The target is single-stranded DNA-binding protein.

Target sequence: MAGDTVITVVGNLTADPELRFTPSGVAVANFTVASTPRAFDKATGEWKDGEPLFLRCNVWKSAAENVAESLTKGTRVIVTGRLQQRSYEKDGEKLTSYELTVDEIGPSLRYATAKVNKVSRSSGGNTTATDDPWGGKPASSGGGFADEPPF

Starting binder sequence: GEEEEEEEIEEAEAELRSYAKALGPEMQAYLDKLMKAIKADPKIKTPGQVWDAGNTPFWDYYEKNYAQ

Here is the predicted structure of the unmutated complex.
């Protein structure tokens, strides 16, 4: 929506993502990111930690499945999304919570390495016979990779 | 090399301590015990090993005691 508050958060998953599917089959994953902002303190010449942020996140569709498959509790991540405030009632009190609808997420490589697999990767991928890129391509096309030796 | 690795280890511990500080004395005590065990383990040497050995059990403990 126009006017969305877009933020970027770098932090850690506090638990494994929880993957769920709607009745229509749409995936959603939920997780919480813990983040401690740091600010430069001019008086001391040092970086100081601010108050930690614990931010609930949701991500939808194929990205949700990728998140659940790729990220686990404690994984350090970089997340960009749209911040939303929600109001609800508990024990007669009005309460406010914040949730981030994720647009992009990836692992932080500050303390780890990562291996990137294509969405239909071999370990969990289904390469049905109909998905063979060779099966549908004209043999007369000499320009494309599918029509040439691997290089 | 070794100086950069020591700095990265210190930064990783400091990050976990920032979370533990916000979560309270039980999490702080757990992190103290966890870091003591990590520093005593001769198989844990690199920043990545320290992070993995500390970060996962830390959030595991949090999940069991504070989640939801």

Every structure and binding effect here is inferred by computation, not observed in an experiment.

## Variant 1

The starting binder is our template. It has no reliable docking position, so its contacts are unknown. Had it carried p.Glu15Lys in helix 1, with p.Asp60Ile and p.Glu63Leu in helix 3, would it be predicted to hold the target more firmly?

No, less firmly, and the template stays. Losing three negative charges may be the cause, but the mutations cannot be judged separately.

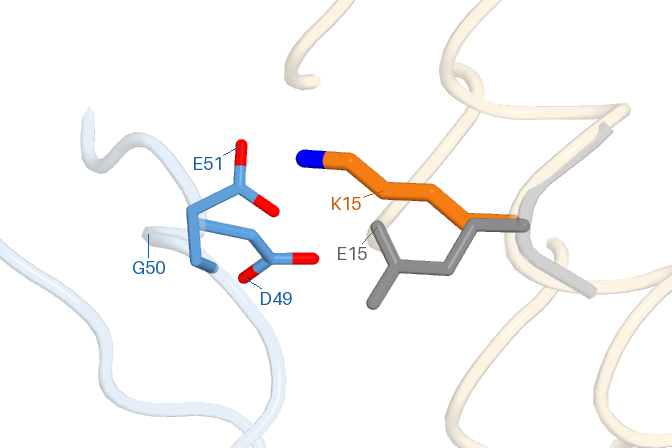
Binder mutation p.Glu15Lys with target Asp49, Gly50 and Glu51; close-ups show the old side chain in gray, the new in orange and target residues in blue. Throughout, dashed lines are the polar contacts of just the one model drawn; a bond that most other predictions lack is treated as absent in the text.

## Variant 2

In helix 1, p.Glu11Gln and p.Glu15Asn turn acids into neutral amides, while p.Thr56Ser removes a methyl group in helix 3. Would this variant bind any differently from the template?

Yes, it is predicted to bind more weakly and is dropped. Neither version docks reliably, so contacts cannot tell us why.

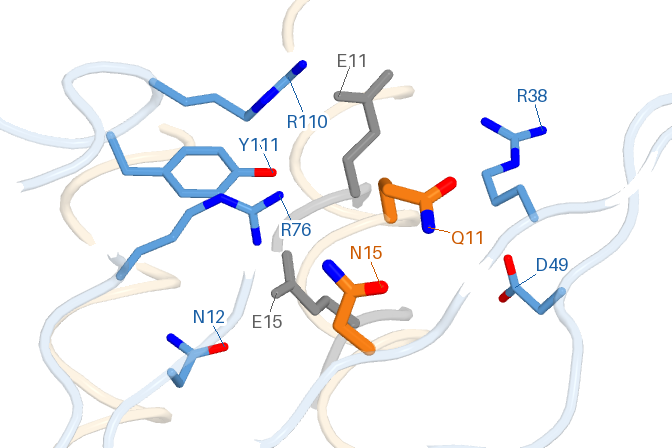
Binder mutations p.Glu15Asn and p.Glu11Gln with target Asn12, Arg76, Arg110 and Tyr111.

## Variant 3

Helix 1 gains a charge through p.Ala12Lys and an aromatic ring through p.Leu23Tyr, while helix 3 loses an aromatic side chain through p.Trp51Gln. Does the combination impair binding?

Yes, modelled binding suffers, and the template stands. The placement stays uncertain, and no single mutation can be blamed.

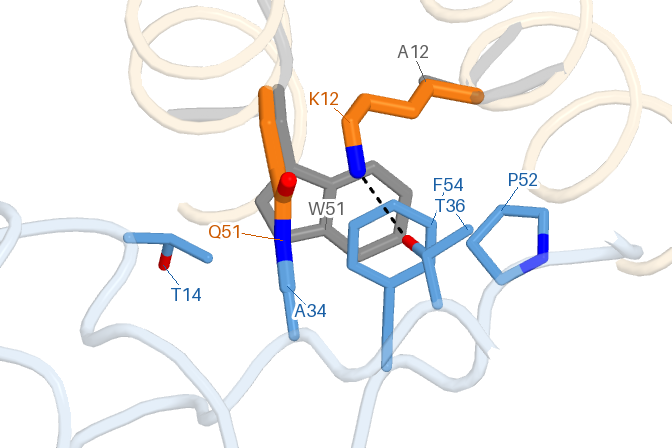
Binder mutations p.Trp51Gln and p.Ala12Lys with target Thr14, Ala34, Thr36, Pro52 and Phe54.

## Variant 4

With p.Asp60Phe alone, trading a short acid in helix 3 for a hydrophobic ring, would the binder hold on more firmly?

No, the predicted hold is about as firm as before. There is still no dependable pose, and the mutation is not kept.

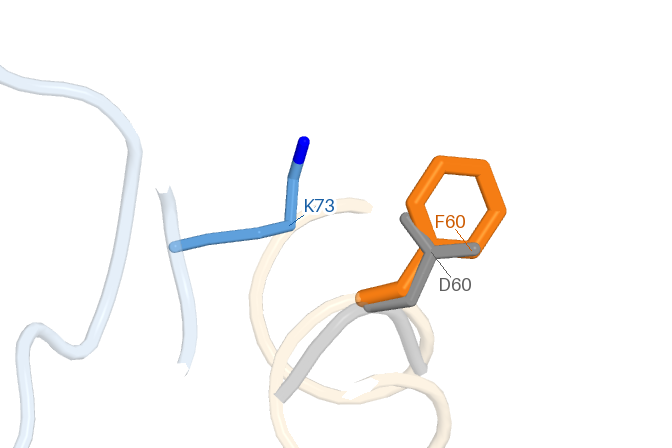
Binder mutation p.Asp60Phe with target Lys73.

## Variant 5

Would p.Glu15Arg, a lone charge reversal in helix 1, make any difference to binding?

Yes, computed binding is weaker, so the binder keeps Glu15. This position may prefer a negative charge, which fits variants 1 and 2, though no trustworthy contacts are available to check the idea.

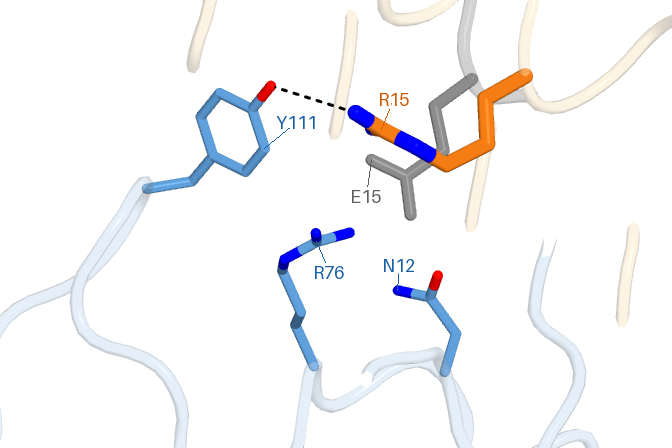
Binder mutation p.Glu15Arg with target Asn12, Arg76 and Tyr111.

## Variant 6

Here p.Glu15Leu and p.Ser18Gln in helix 1 join p.Asp60Ser in helix 3. Does removing two acids and lengthening a polar side chain impair binding?

Yes, binding is predicted to weaken, and all three are discarded. Docking remains unresolved, but the loss of binder Glu15 is again a plausible contributor.

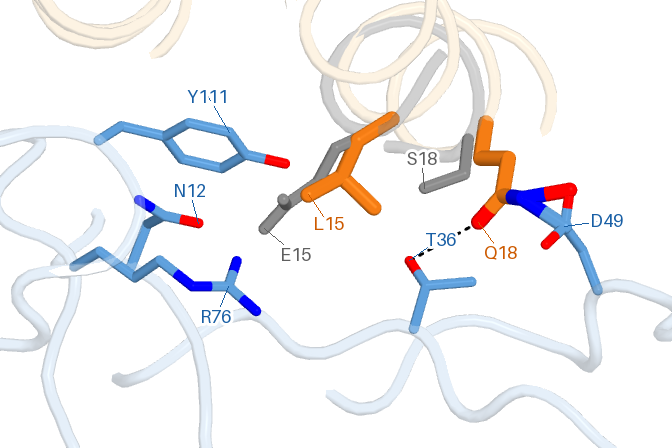
Binder mutations p.Glu15Leu and p.Ser18Gln with target Asn12, Thr36, Asp49 and Arg76.

## Variant 7

Suppose helix 1 takes p.Glu8Val and p.Leu23Tyr, while p.Asn55Asp turns an amide into an acid in helix 3. Would the grip be firmer?

No, the expected grip is looser, and the template is unchanged. Without a settled pose, the cause remains open.

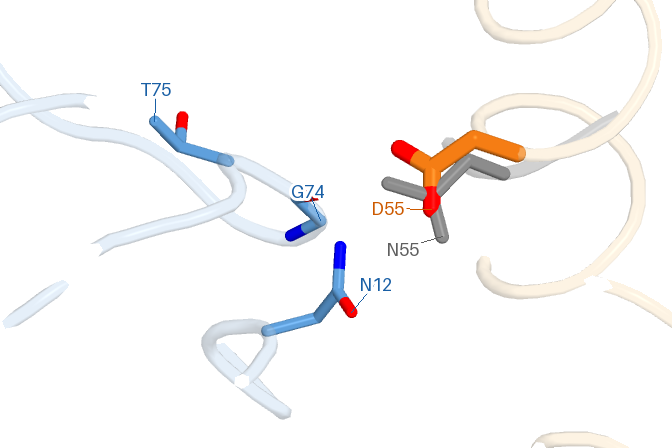
Binder mutation p.Asn55Asp with target Asn12, Gly74 and Thr75.

## Variant 8

In helix 3, p.Glu63Met replaces an acid with a flexible, nonpolar chain. Would binding change?

Yes, it weakens in the prediction, so binder Glu63 stays. The docking is too uncertain to interpret, but methionine's similar length suggests that charge matters here.

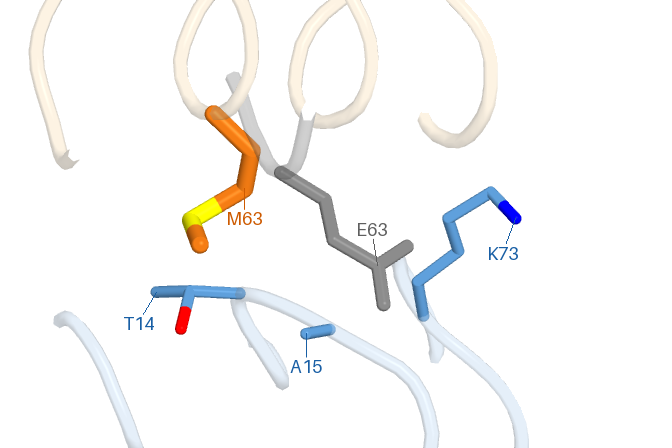
Binder mutation p.Glu63Met with target Thr14, Ala15 and Lys73.

## Variant 9

Binder Asn55, in helix 3, has no contacts we can trust. Does shortening it to a small hydroxyl side chain with p.Asn55Ser impair binding?

No, predicted binding improves greatly, and this variant becomes the template. The binder now has a well-defined pose, with its Ser55 resting against target Gly74 and hydrogen bonding to that residue's backbone. Glycine leaves its backbone accessible, and serine probably suits a close approach that the larger asparagine hinders. The similarly sized aspartate of variant 7 might face the same difficulty.

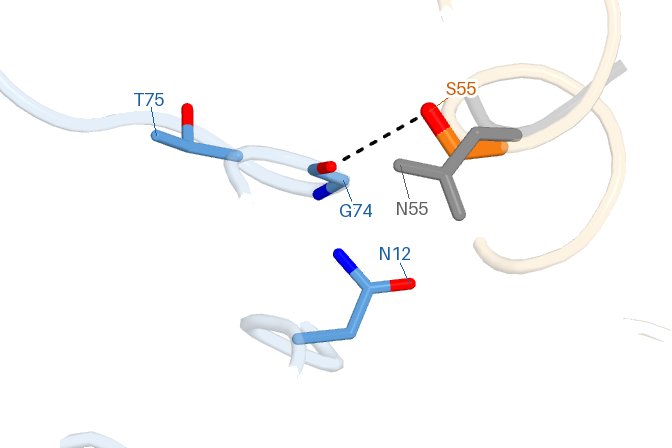
Binder mutation p.Asn55Ser with target Asn12, Gly74 and Thr75.

## Variant 10

In the new template, Glu11 of helix 1 forms a salt bridge with target Arg110. Had the binder carried p.Glu11Val, would it hold more firmly?

No, the computed hold is far weaker, and the glutamate is retained. Valine only grazes target Arg110 and Tyr111. Binder Glu8 picks up a salt bridge to that arginine, but this apparently cannot make up for replacing a long, charged side chain with a short, nonpolar one.

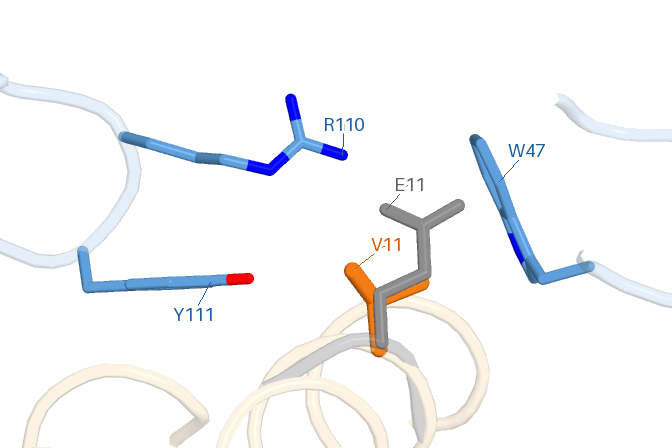
Binder mutation p.Glu11Val with target Trp47, Arg110 and Tyr111.

## Variant 11

Binder Glu63, in helix 3, lies against target Ala15 and forms a salt bridge with target Lys73. Would p.Glu63Ile alter binding?

Yes, predicted binding is much weaker, and the mutation is rejected. The binder loses its defined placement. Isoleucine can pack but cannot pair with lysine, so the missing charge is the likely problem, as with methionine earlier.

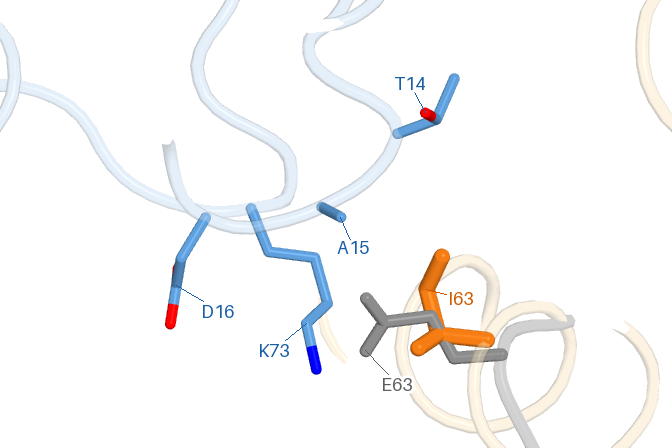
Binder mutation p.Glu63Ile with target Thr14, Ala15, Asp16 and Lys73.

## Variant 12

Binder Glu6, early in helix 1, makes no lasting contact with the target. Does p.Glu6Ala impair binding?

No, modelled binding is left intact, and the template stays as it is. Alanine makes no steady contact either, suggesting that an acid's value depends on having a partner.

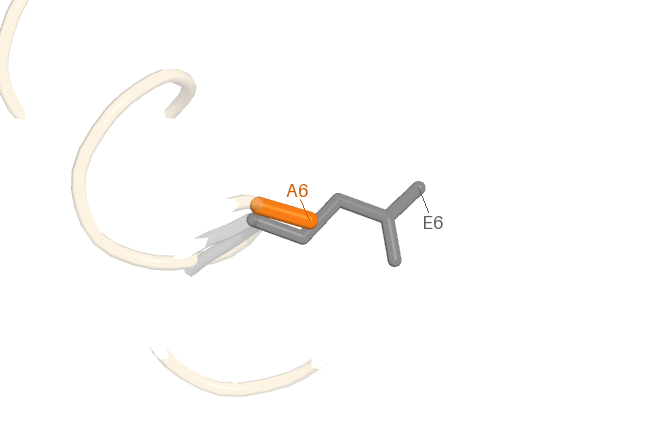
Binder mutation p.Glu6Ala, with no target residue near enough to draw.

## Variant 13

Binder Tyr19, in helix 1, nestles against target Asn12, Ala34 and Ser35 and hydrogen bonds to the Ala34 backbone. In helix 3, binder Gly48 brushes target Tyr111, and binder Glu63 meets target Ala15 and Lys73. Would p.Tyr19Gln, p.Gly48Trp and p.Glu63Val together tighten the hold?

No, the predicted hold is far looser, and none is kept. No reliable pose survives. Losing the salt bridge could be enough, though removing the tyrosine ring or adding tryptophan's bulk may also hurt.

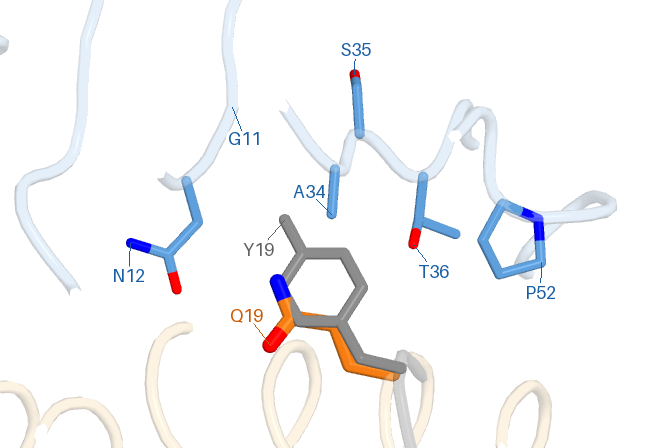
Binder mutation p.Tyr19Gln with target Asn12, Ala34, Ser35 and Thr36.

## Variant 14

Binder Glu15 leans on target Arg76 and forms a salt bridge with it, while binder Tyr19 and Glu63 make the contacts just described. Would p.Glu15Met, p.Tyr19Ile and p.Glu63Lys leave binding any different?

Yes, it is computed to be far weaker, so the template remains. The docking becomes uncertain. Two salt-bridging acids and an aromatic ring are gone, and the new lysine may repel target Lys73, but these effects cannot be separated.

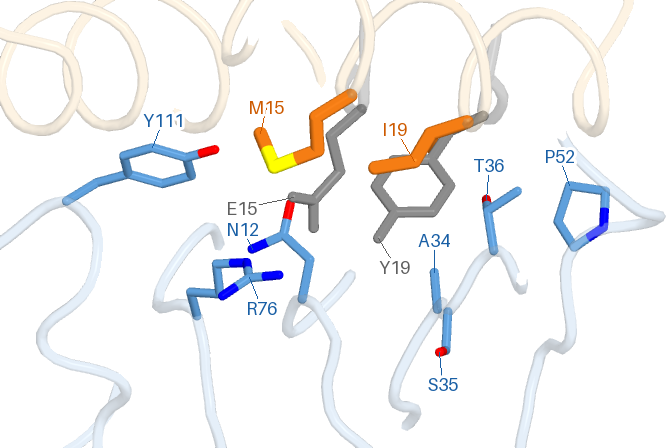
Binder mutations p.Tyr19Ile and p.Glu15Met with target Asn12, Ala34, Ser35 and Arg76.

## Variant 15

Binder Ala12, in helix 1, sits against target Tyr111. Does the bulkier p.Ala12Ile impair binding?

No, it improves predicted binding and joins the template. Isoleucine meets the same tyrosine, probably covering more of its ring with nonpolar surface. Shifts elsewhere may contribute: binder Glu15 gains a hydrogen bond to target Asn12, and binder Tyr62 settles against target Thr14, although binder Trp51 loses its hydrogen bond to the backbone of target Gly74.

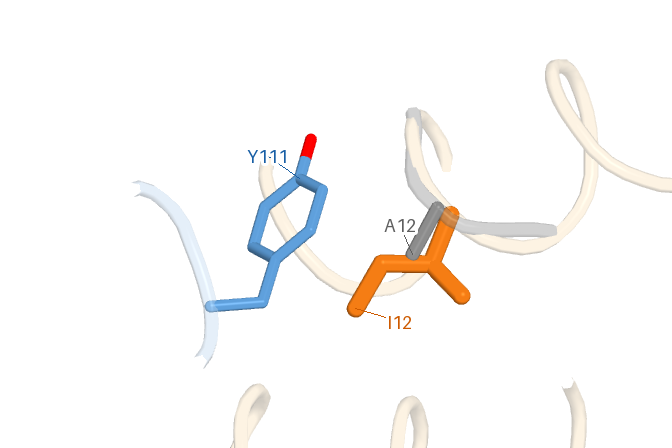
Binder mutation p.Ala12Ile with target Tyr111.

## Variant 16

Gly1, in the loop at the binder's amino terminus, has no steady partner on the target. With p.Gly1Ser, would the binder grip more firmly?

No, the expected grip is about the same, and the mutation is not carried forward. Serine finds no partner either, which probably explains the indifference.

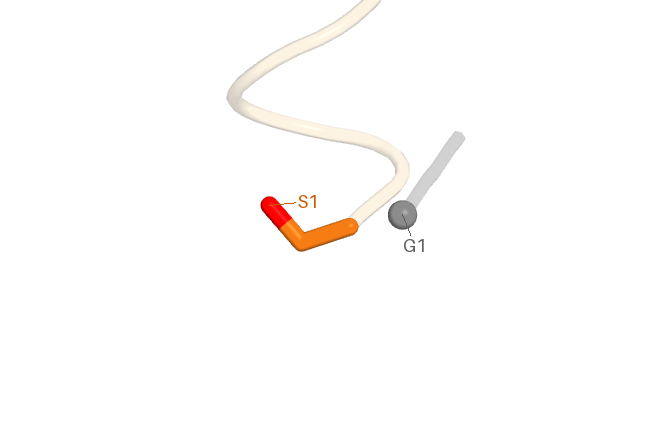
Binder mutation p.Gly1Ser, with no target residue close enough to show.

## Variant 17

Binder Ser18, in helix 1, touches and hydrogen bonds to target Thr36. In helix 3, binder Trp51 lies against target Asn12, Arg76 and Tyr111, while binder Thr56 hydrogen bonds to the backbone of target Lys73. Would p.Ser18Arg, p.Trp51His and p.Thr56Val change binding?

Yes, it is predicted to be stronger, and all three enter the template. Binder Arg18 keeps the contacts with target Thr36 and reaches target Asp49 and Arg38, despite the latter's like charge. Binder His51 hydrogen bonds to target Asn12 and still meets target Tyr111, while binder Val56 only skims target Lys73.

Nearby, binder Ser55 gains a hydrogen bond to target Asn12. Binder Tyr19 trades packing against target Asn12 for Thr36 and adds a hydrogen bond to the backbone of target Ser35. Binder Glu15 loses its bond to target Asn12 and its packing against target Arg76, but keeps its salt bridge. The rearranged hydrogen bonds may suit this polar surface better, though no single mutation can take the credit.

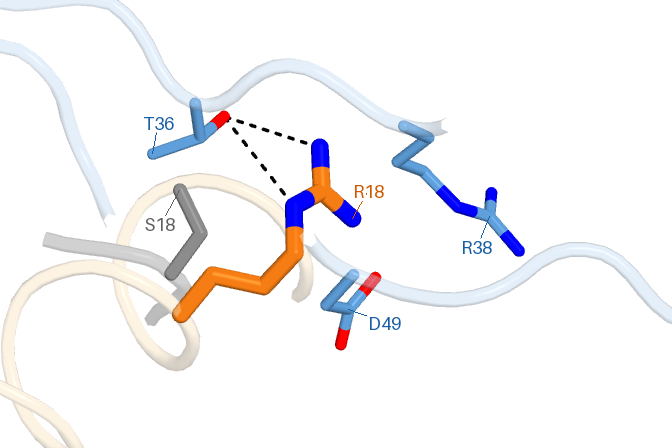
Binder mutation p.Ser18Arg with target Thr36, Arg38 and Asp49.

## Variant 18

The binder's terminal Gly1, Leu16 in helix 1 and Lys39 in helix 2 all lack stable target contacts. Do p.Gly1Ser, p.Leu16Phe and p.Lys39Arg impair binding?

No, computed binding is essentially unchanged, and the template is retained. The replacements do not engage the target either, and they are probably mild enough to preserve the fold.

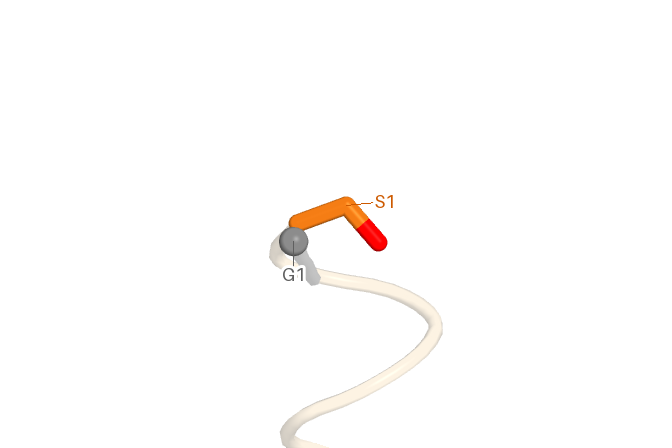
Binder mutation p.Gly1Ser, with no target residue within drawing distance.

## Variant 19

In helix 1, binder Arg18 contacts target Thr36, Arg38 and Asp49, and binder Leu23 just reaches target Phe54. In helix 3, binder Tyr62 rests on target Thr14 and Phe54. Had the binder carried p.Arg18Trp, p.Leu23Ile and p.Tyr62Val, would it hold on more firmly?

No, far less firmly in the prediction, and the variant is set aside. It no longer docks in a dependable way. Tryptophan may fit poorly in arginine's polar surroundings, and valine may be too short to replace the tyrosine ring, but neither idea is tested alone.

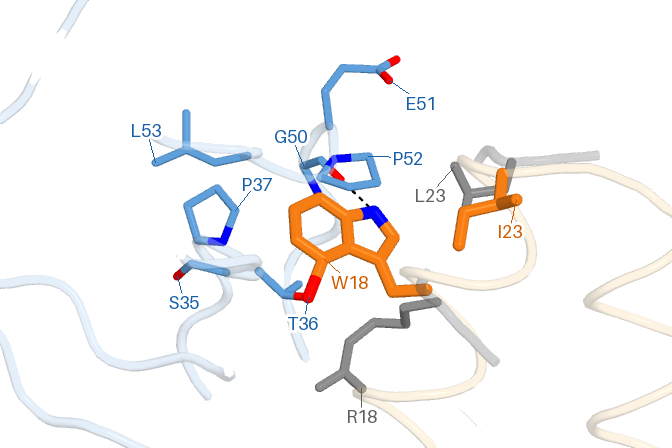
Binder mutations p.Arg18Trp and p.Leu23Ile with target Ser35, Thr36, Pro37 and Pro52.

## What the predictions favor

The best design is variant 17, which carries p.Ala12Ile, p.Ser18Arg, p.Trp51His, p.Asn55Ser and p.Thr56Val. It has a confidently modelled interface and is predicted to bind far better than the starting binder.

Final binder sequence: GEEEEEEEIEEIEAELRRYAKALGPEMQAYLDKLMKAIKADPKIKTPGQVHDAGSVPFWDYYEKNYAQ

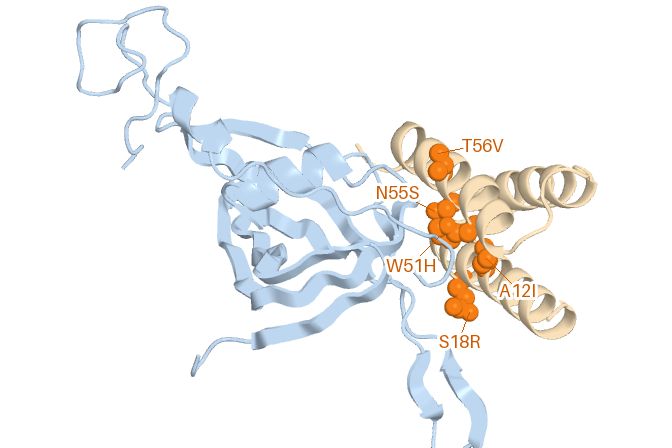
The whole final complex, with the target in pale blue, the binder in pale orange and side chains that differ from the start as orange spheres.

Binder helices 1 and 3 carry the interface. The predictions most clearly favor a small hydrogen-bonding side chain at binder position 55, where serine reaches target Asn12 and the Gly74 backbone. They also favor a larger hydrophobic residue, isoleucine over alanine, at binder position 12 against target Tyr111. Acids are preferred at binder positions 15 and 63, opposite target Arg76 and Lys73 respectively. Binder Glu11 also seems worth keeping, although its salt bridge to target Arg110 is not among the final contacts. Binder Asp60 pairs with target Lys73, but its replacement made little difference in the poorly docked starting design.

Aromatic side chains supply much of the modelled packing. Binder Tyr19 lies along target Ala34 to Thr36 and bonds to the backbone there, while binder Trp59 and Tyr62 both meet target Thr14 and Phe54. None of the three is tested alone, and binder Arg18, His51 and Val56 are favored only as a set.

The predictions argue against neutralizing or reversing the glutamates at binder positions 11, 15 and 63, against returning to a larger residue at 55 and, more tentatively, against removing the rings at 19 and 62. They show little to gain from the mutations tried at binder positions 1, 6, 16 and 39, which make no steady contact with the target.